Engineer: The target is a sulfurtransferase from Theria.

Target sequence: HTFIYLFSLFPACSPELRSSEGGHHLFCTAASQNITYKELKKLLHSKSKSNFLIDVREPWEILQCGQIPGSLNIPLGEIDQALQMNSEDFKEKYNQDMPSKSDNLVFCCLGGVRSKKALSTALLLGYESARHYPGGWKEWESYEYPEKKK

Starting binder: QEFSPEQREFIDYLLERLRQMLESPDFQKDPEKYFKSSQFGRQLKRFVEENPEMAKEAMRELLNQ

Folding the sequences together gives this model.
Amino acid sequence: HTFIYLFSLFPACSPELRSSEGGHHLFCTAASQNITYKELKKLLHSKSKSNFLIDVREPWEILQCGQIPGSLNIPLGEIDQALQMNSEDFKEKYNQDMPSKSDNLVFCCLGGVRSKKALSTALLLGYESARHYPGGWKEWESYEYPEKKK
Amino acid sequence: QEFSPEQREFIDYLLERLRQMLESPDFQKDPEKYFKSSQFGRQLKRFVEENPEMAKEAMRELLNQ
């Protein structure tokens, strides 16, 4: 009965199992380059204009899943150009004030891989306080909209 | 037929979420109510309508156990 409803929506399949312990990630630089769910939630609640959250997912992903409240969507392929714009062009394109290089600039994506790349670009461009949220939309969604029950 | 890395990552995310849904007591008890009342159920319906090729691949992988 359960499978019949799933078929009516269009097929999906179940992977066998995951072998690796994900989550343990790149030993790239300082641990301060990561932000946790708890820290991100505090950052967003503070409403400071020096806090800037950029979601580097593609627009279709935002449309399908939604986004972390207050985030600005700038796809990964646009980040290098976006962070080198003058402030007028940035405001015109993204309808937001351009972040300063001292702002708390945070990147996120679905699962942390793309946002890590965006972080690297931002650091090279002089955004010395930049960080990324390695848990991404997957982790945010799991805390904000839990579906598991026992 | 070929999916971008972003699409591939999304398909894997969907499969994980589908697995969670299938194990959920709420879904097992009343799947129709679950789809009407849950965020994931609404997201899945929209995804299937707007992304049929990725949805087909996700189902193929689910069944190709």

Analyst: All structures and binding outcomes here are computed predictions, not laboratory measurements.

Engineer: Binder Pro31, in helix 3, rests against target Tyr5. Is P31Y a predicted improvement or a regression?

Analyst: A regression, so the starting design remains the parent. The mutant has no reliable placement on the target. Proline's compact, rigid ring may suit this spot better than a bulky aromatic.

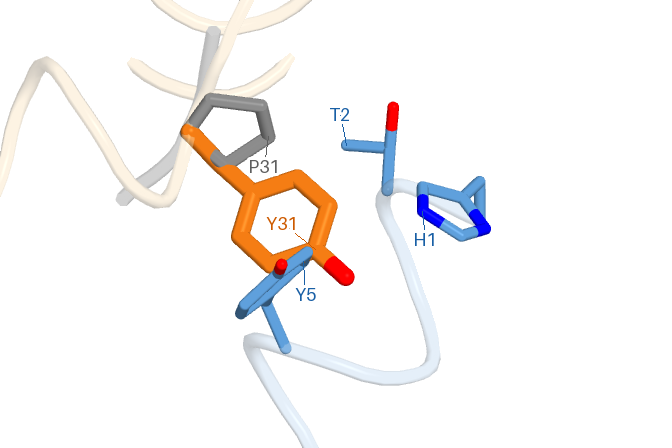
P31Y overlaid on the parent's pose, with the old side chain gray, the new one orange, and target His1, Thr2 and Tyr5 blue. The close-ups each come from a single predicted structure, whose polar contacts are dashed; the text goes by what most predictions agree on, which may be fewer bonds.

Engineer: Binder Ala55, in helix 5, touches target Phe10. True or false: A55W weakens predicted binding.

Analyst: True. No dependable pose emerges, possibly because tryptophan cannot fit where a methyl group sits.

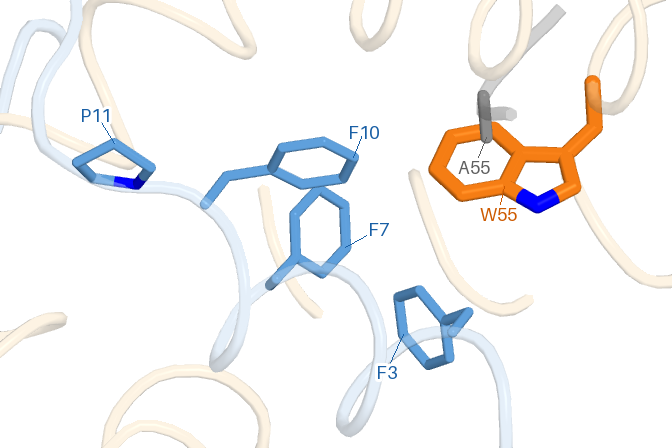
A55W with target Phe3, Phe7, Phe10 and Pro11.

Engineer: Binder Tyr13, in helix 1, packs against target Cys65, Leu110 and Lys138 and hydrogen-bonds to Glu141. With Y13E, is predicted binding increased, decreased or unchanged?

Analyst: Decreased, and the pose is uncertain. Glutamate probably sacrifices the ring's packing while bringing negative charge toward target Glu141.

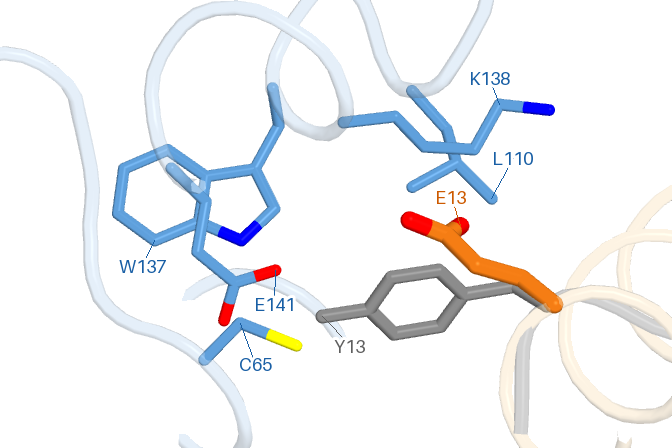
Y13E overlaid on the parent's pose, with target Cys65, Leu110, Lys138 and Glu141.

Engineer: Binder Lys56, in helix 5, grazes target Pro11. Briefly, what does K56Y do to modelled binding?

Analyst: Essentially nothing, so the parent stays. The binder shifts and the tyrosine finds no lasting contact, suggesting this position contributes little.

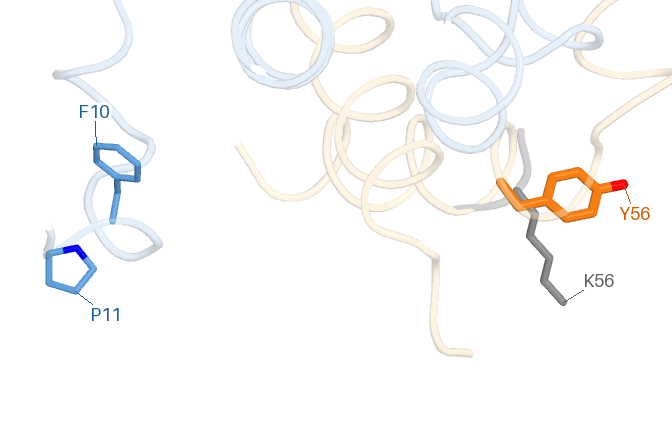
K56Y with target Phe10 and Pro11.

Engineer: Binder Asn51, in a loop, lightly touches target Gln64. Is N51M predicted to bind worse than the parent?

Analyst: No, far better, and it becomes the parent. The pose shifts and Met51 packs against target Trp60. A flexible, nonpolar chain on that aromatic ring plausibly explains the gain, even though binder Glu6 now approaches the similarly charged target Glu58.

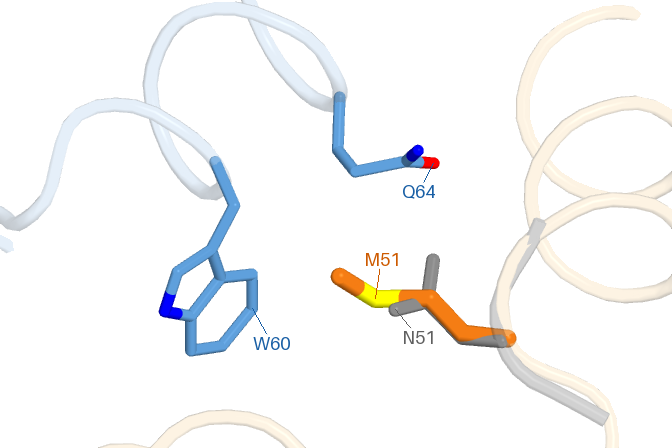
N51M with target Trp60 and Gln64.

Engineer: The binder's own Phe10, in helix 1, lies against target Trp60 and Cys65. Is F10Y a predicted improvement or a regression?

Analyst: Neither, so phenylalanine stays. Tyrosine contacts target Trp60 and Gln64, and its ring probably does much the same job.

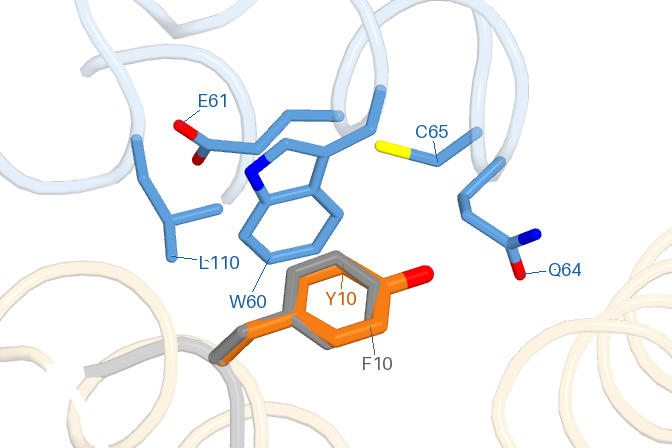
F10Y with target Trp60, Gln64 and Cys65.

Engineer: Binder Arg17, in helix 1, forms salt bridges with target Glu141 and Glu147. True or false: R17N lowers expected binding.

Analyst: True, by a lot, and the mutant cannot be placed with confidence. Short, neutral asparagine presumably cannot replace arginine's pairing with those acids.

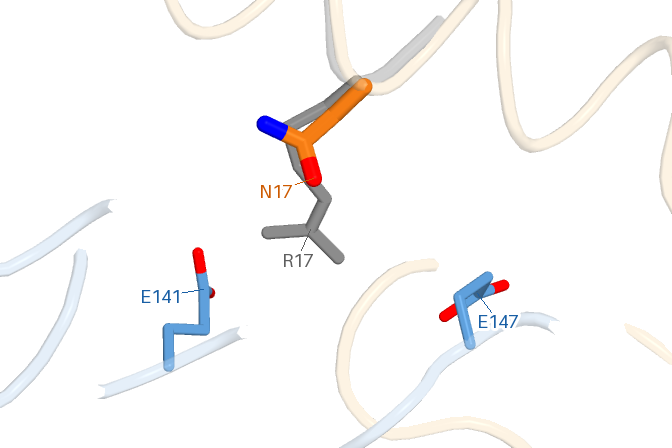
R17N overlaid on the parent's pose, with target Glu141 and Glu147.

Engineer: Binder Phe47, in helix 4, leans on target Gln64. How would you classify the effect of F47Y on predicted binding?

Analyst: Greatly decreased, with no trustworthy pose. The added hydroxyl may be crowded or buried without a partner, but the contacts do not settle it.

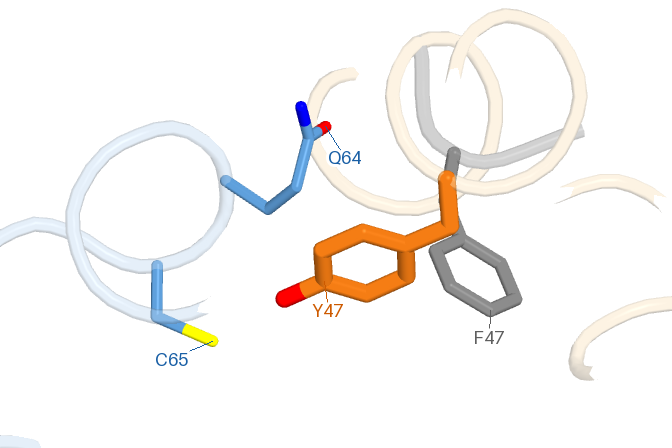
F47Y with target Gln64 and Cys65.

Engineer: Back to binder Phe10, against target Trp60 and Cys65. Briefly, F10V and predicted binding?

Analyst: It impairs it severely, leaving the pose unresolved. Since tyrosine is tolerated, this position seems to need a large ring. Valine has less reach and also suits helices less well.

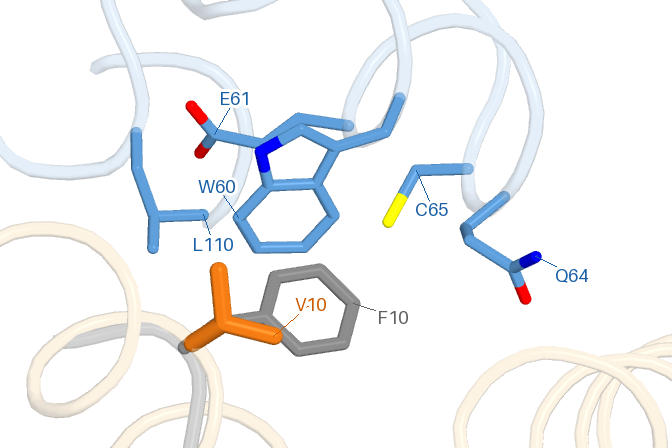
F10V overlaid on the parent's pose, with target Trp60, Gln64 and Cys65.

Engineer: Binder Phe40, in helix 4, only brushes target Glu147. Is F40M expected to bind worse than the parent?

Analyst: Yes, far worse. Met40 holds no steady target contact, and the binder moves. Its Phe10 gains packing and its Gln43 a backbone hydrogen bond with target Gln64, but hydrogen bonds from binder Tyr34 to target Glu147 and binder Glu50 to target Gln64 disappear. The ring at position 40 may brace the binder's helices.

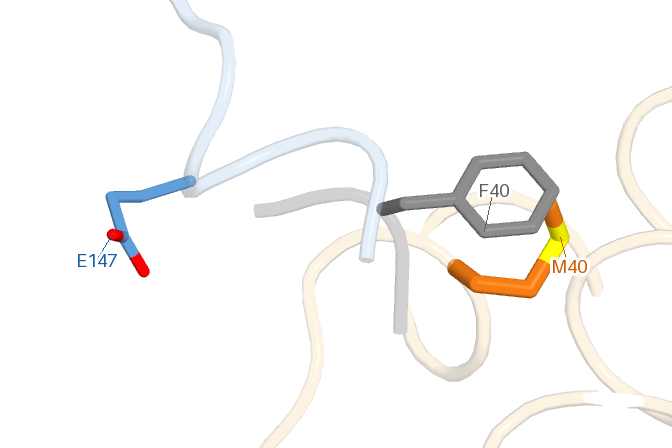
F40M with target Glu147.

Engineer: Binder Gln43, in helix 4, makes glancing contact with target Gln64, Cys65 and Glu141. Is Q43H a predicted step forward or back?

Analyst: Neither, and the parent stays. Histidine settles against target Cys65 in a shifted pose, apparently adding too little to matter.

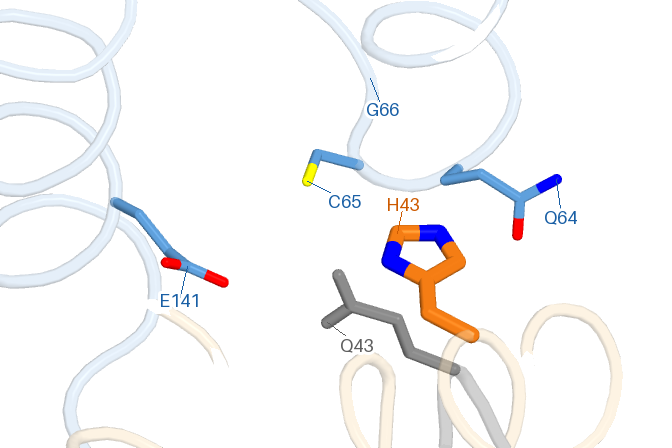
Q43H with target Gln64, Cys65, Gly66 and Glu141.

Engineer: Binder Glu6, in helix 1, touches target Arg114 and Glu58, whose negative charge it shares. True or false: E6P is predicted to bind less well.

Analyst: True, much less well, and its placement is unreliable. Proline removes the like charge but probably distorts the helix that carries binder Phe10, Tyr13 and Arg17.

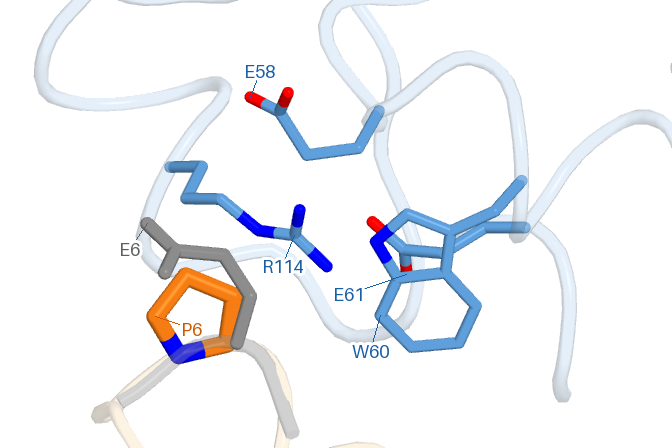
E6P overlaid on the parent's pose, with target Glu58 and Arg114.

Engineer: R17F replaces the binder arginine that pairs with target Glu141 and Glu147. Does computed binding rise, fall or hold?

Analyst: It falls sharply, with no convincing pose. Both asparagine and phenylalanine fare badly here, which suggests that neither polarity nor bulk can replace a long, positively charged side chain.

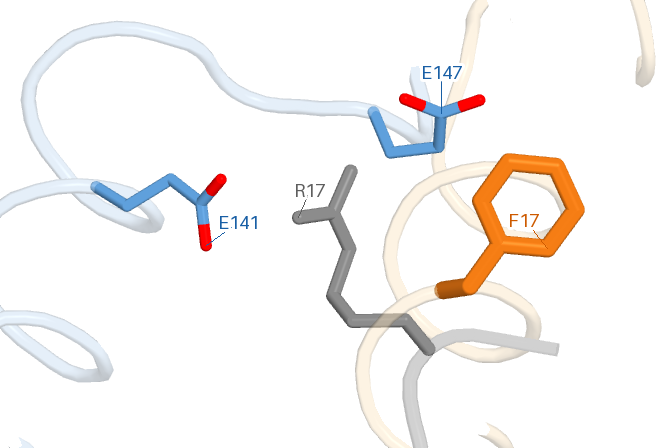
R17F overlaid on the parent's pose, with target Glu141 and Glu147.

Engineer: Binder Gln39, in helix 4, sits against target Tyr145. In short, what does Q39R do to predicted binding?

Analyst: It improves it, and joins N51M in the parent. Arginine keeps that contact, forms a salt bridge with target Glu141 and hydrogen-bonds to the backbone of target Cys65. Its reach and charge likely suit this acidic patch.

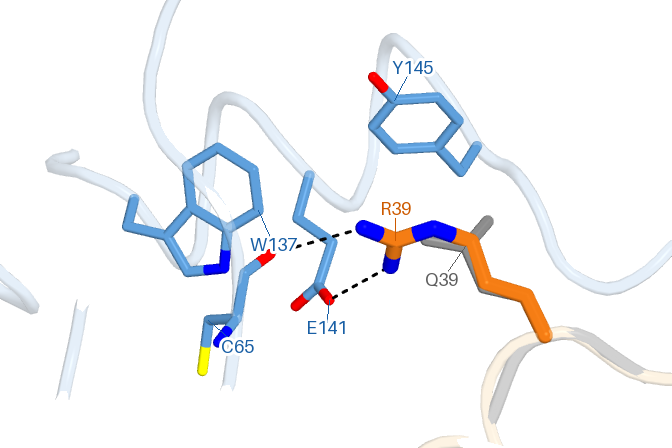
Q39R with the earlier binder overlaid on the new pose, beside target Cys65, Glu141 and Tyr145.

Engineer: Binder Glu23, in helix 1, has no stable target contact. Is E23S worse in predicted binding?

Analyst: No, the two are comparable, and glutamate stays. Serine makes no lasting contact either, which probably explains the indifference.

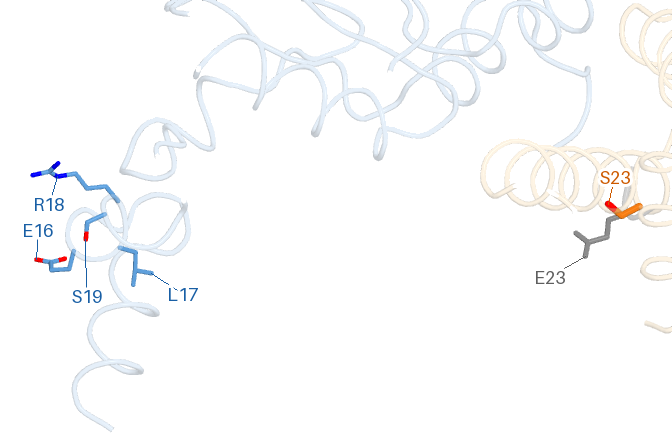
E23S with target Glu16, Leu17, Arg18 and Ser19.

Engineer: Binder Leu14, in helix 1, also lacks a steady target contact. Is L14M a modelled improvement or a regression?

Analyst: An improvement, and this mutant becomes the parent. Met14 has no consistent target contact either, but the pose shifts. Binder Glu6 moves away from target Glu58, while binder Arg17 loses its salt bridge to target Glu147. Repacking within the binder may ease charge repulsion, though the contacts give no clear explanation.

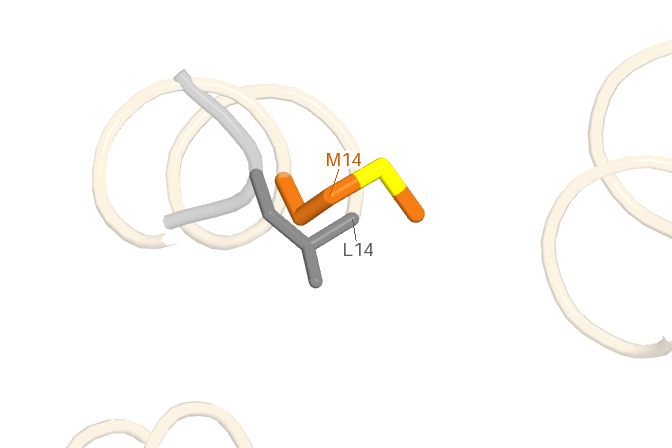
L14M, with no target residue near enough to draw.

Engineer: Binder Gln7, in helix 1, rests on target Trp60. True or false: Q7W reduces predicted binding.

Analyst: True, so glutamine stays. Tryptophan also packs against target Trp60. Binder Arg17 regains its bridge to target Glu147, but binder Glu6 again nears target Glu58. That repulsion may contribute, although it also accompanies the gain from N51M, so the cause is uncertain.

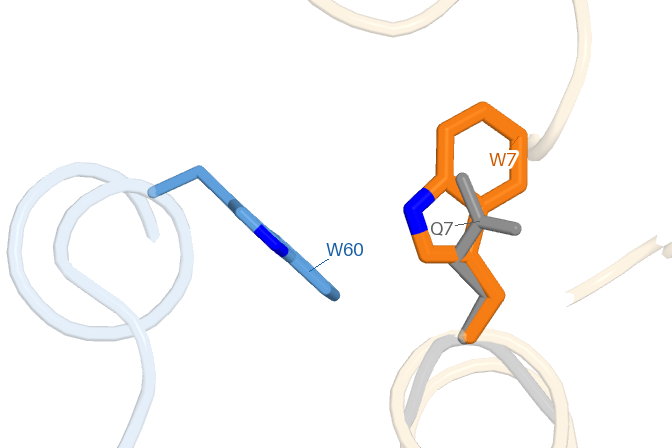
Q7W with target Trp60.

Engineer: Which design comes out best overall?

Analyst: The one carrying N51M, Q39R and L14M, which is predicted to bind far better than the start, with a confidently modelled interface.

Final binder: QEFSPEQREFIDYMLERLRQMLESPDFQKDPEKYFKSSRFGRQLKRFVEEMPEMAKEAMRELLNQ

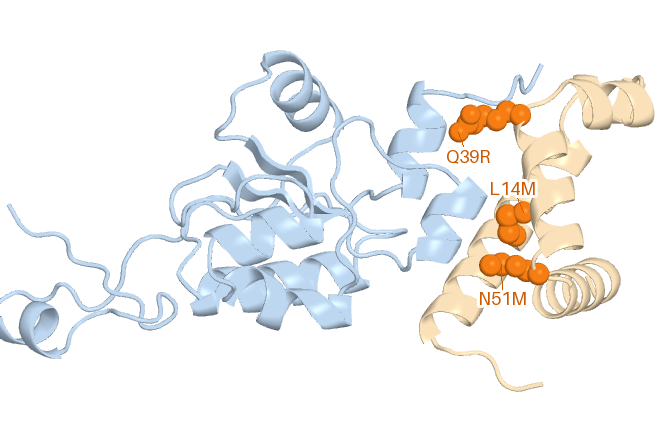
The final complex, with the target pale blue, the binder pale orange and the side chains changed by L14M, Q39R and N51M as orange spheres.

Engineer: What does this target want from a binder?

Analyst: The predictions favor nonpolar packing around target Trp60, Gln64 and Cys65, with an aromatic ring at binder position 10 and methionine at 51, supported by binder Gln7 and Met54. They also favor tyrosine at 13, for packing and a hydrogen bond to target Glu141, and arginine at 17 to pair with that same acid. Arginine is preferred over glutamine at 39, although in the final pose it keeps only its packing against target Tyr145.

On the binder, they favor keeping Phe40, Phe47 and Met14, whose value direct contacts do not fully explain. They argue against neutral replacements at 17, an acid at 13, a small side chain at 10, proline at 6, and bulky aromatics at 7, 31 or 55.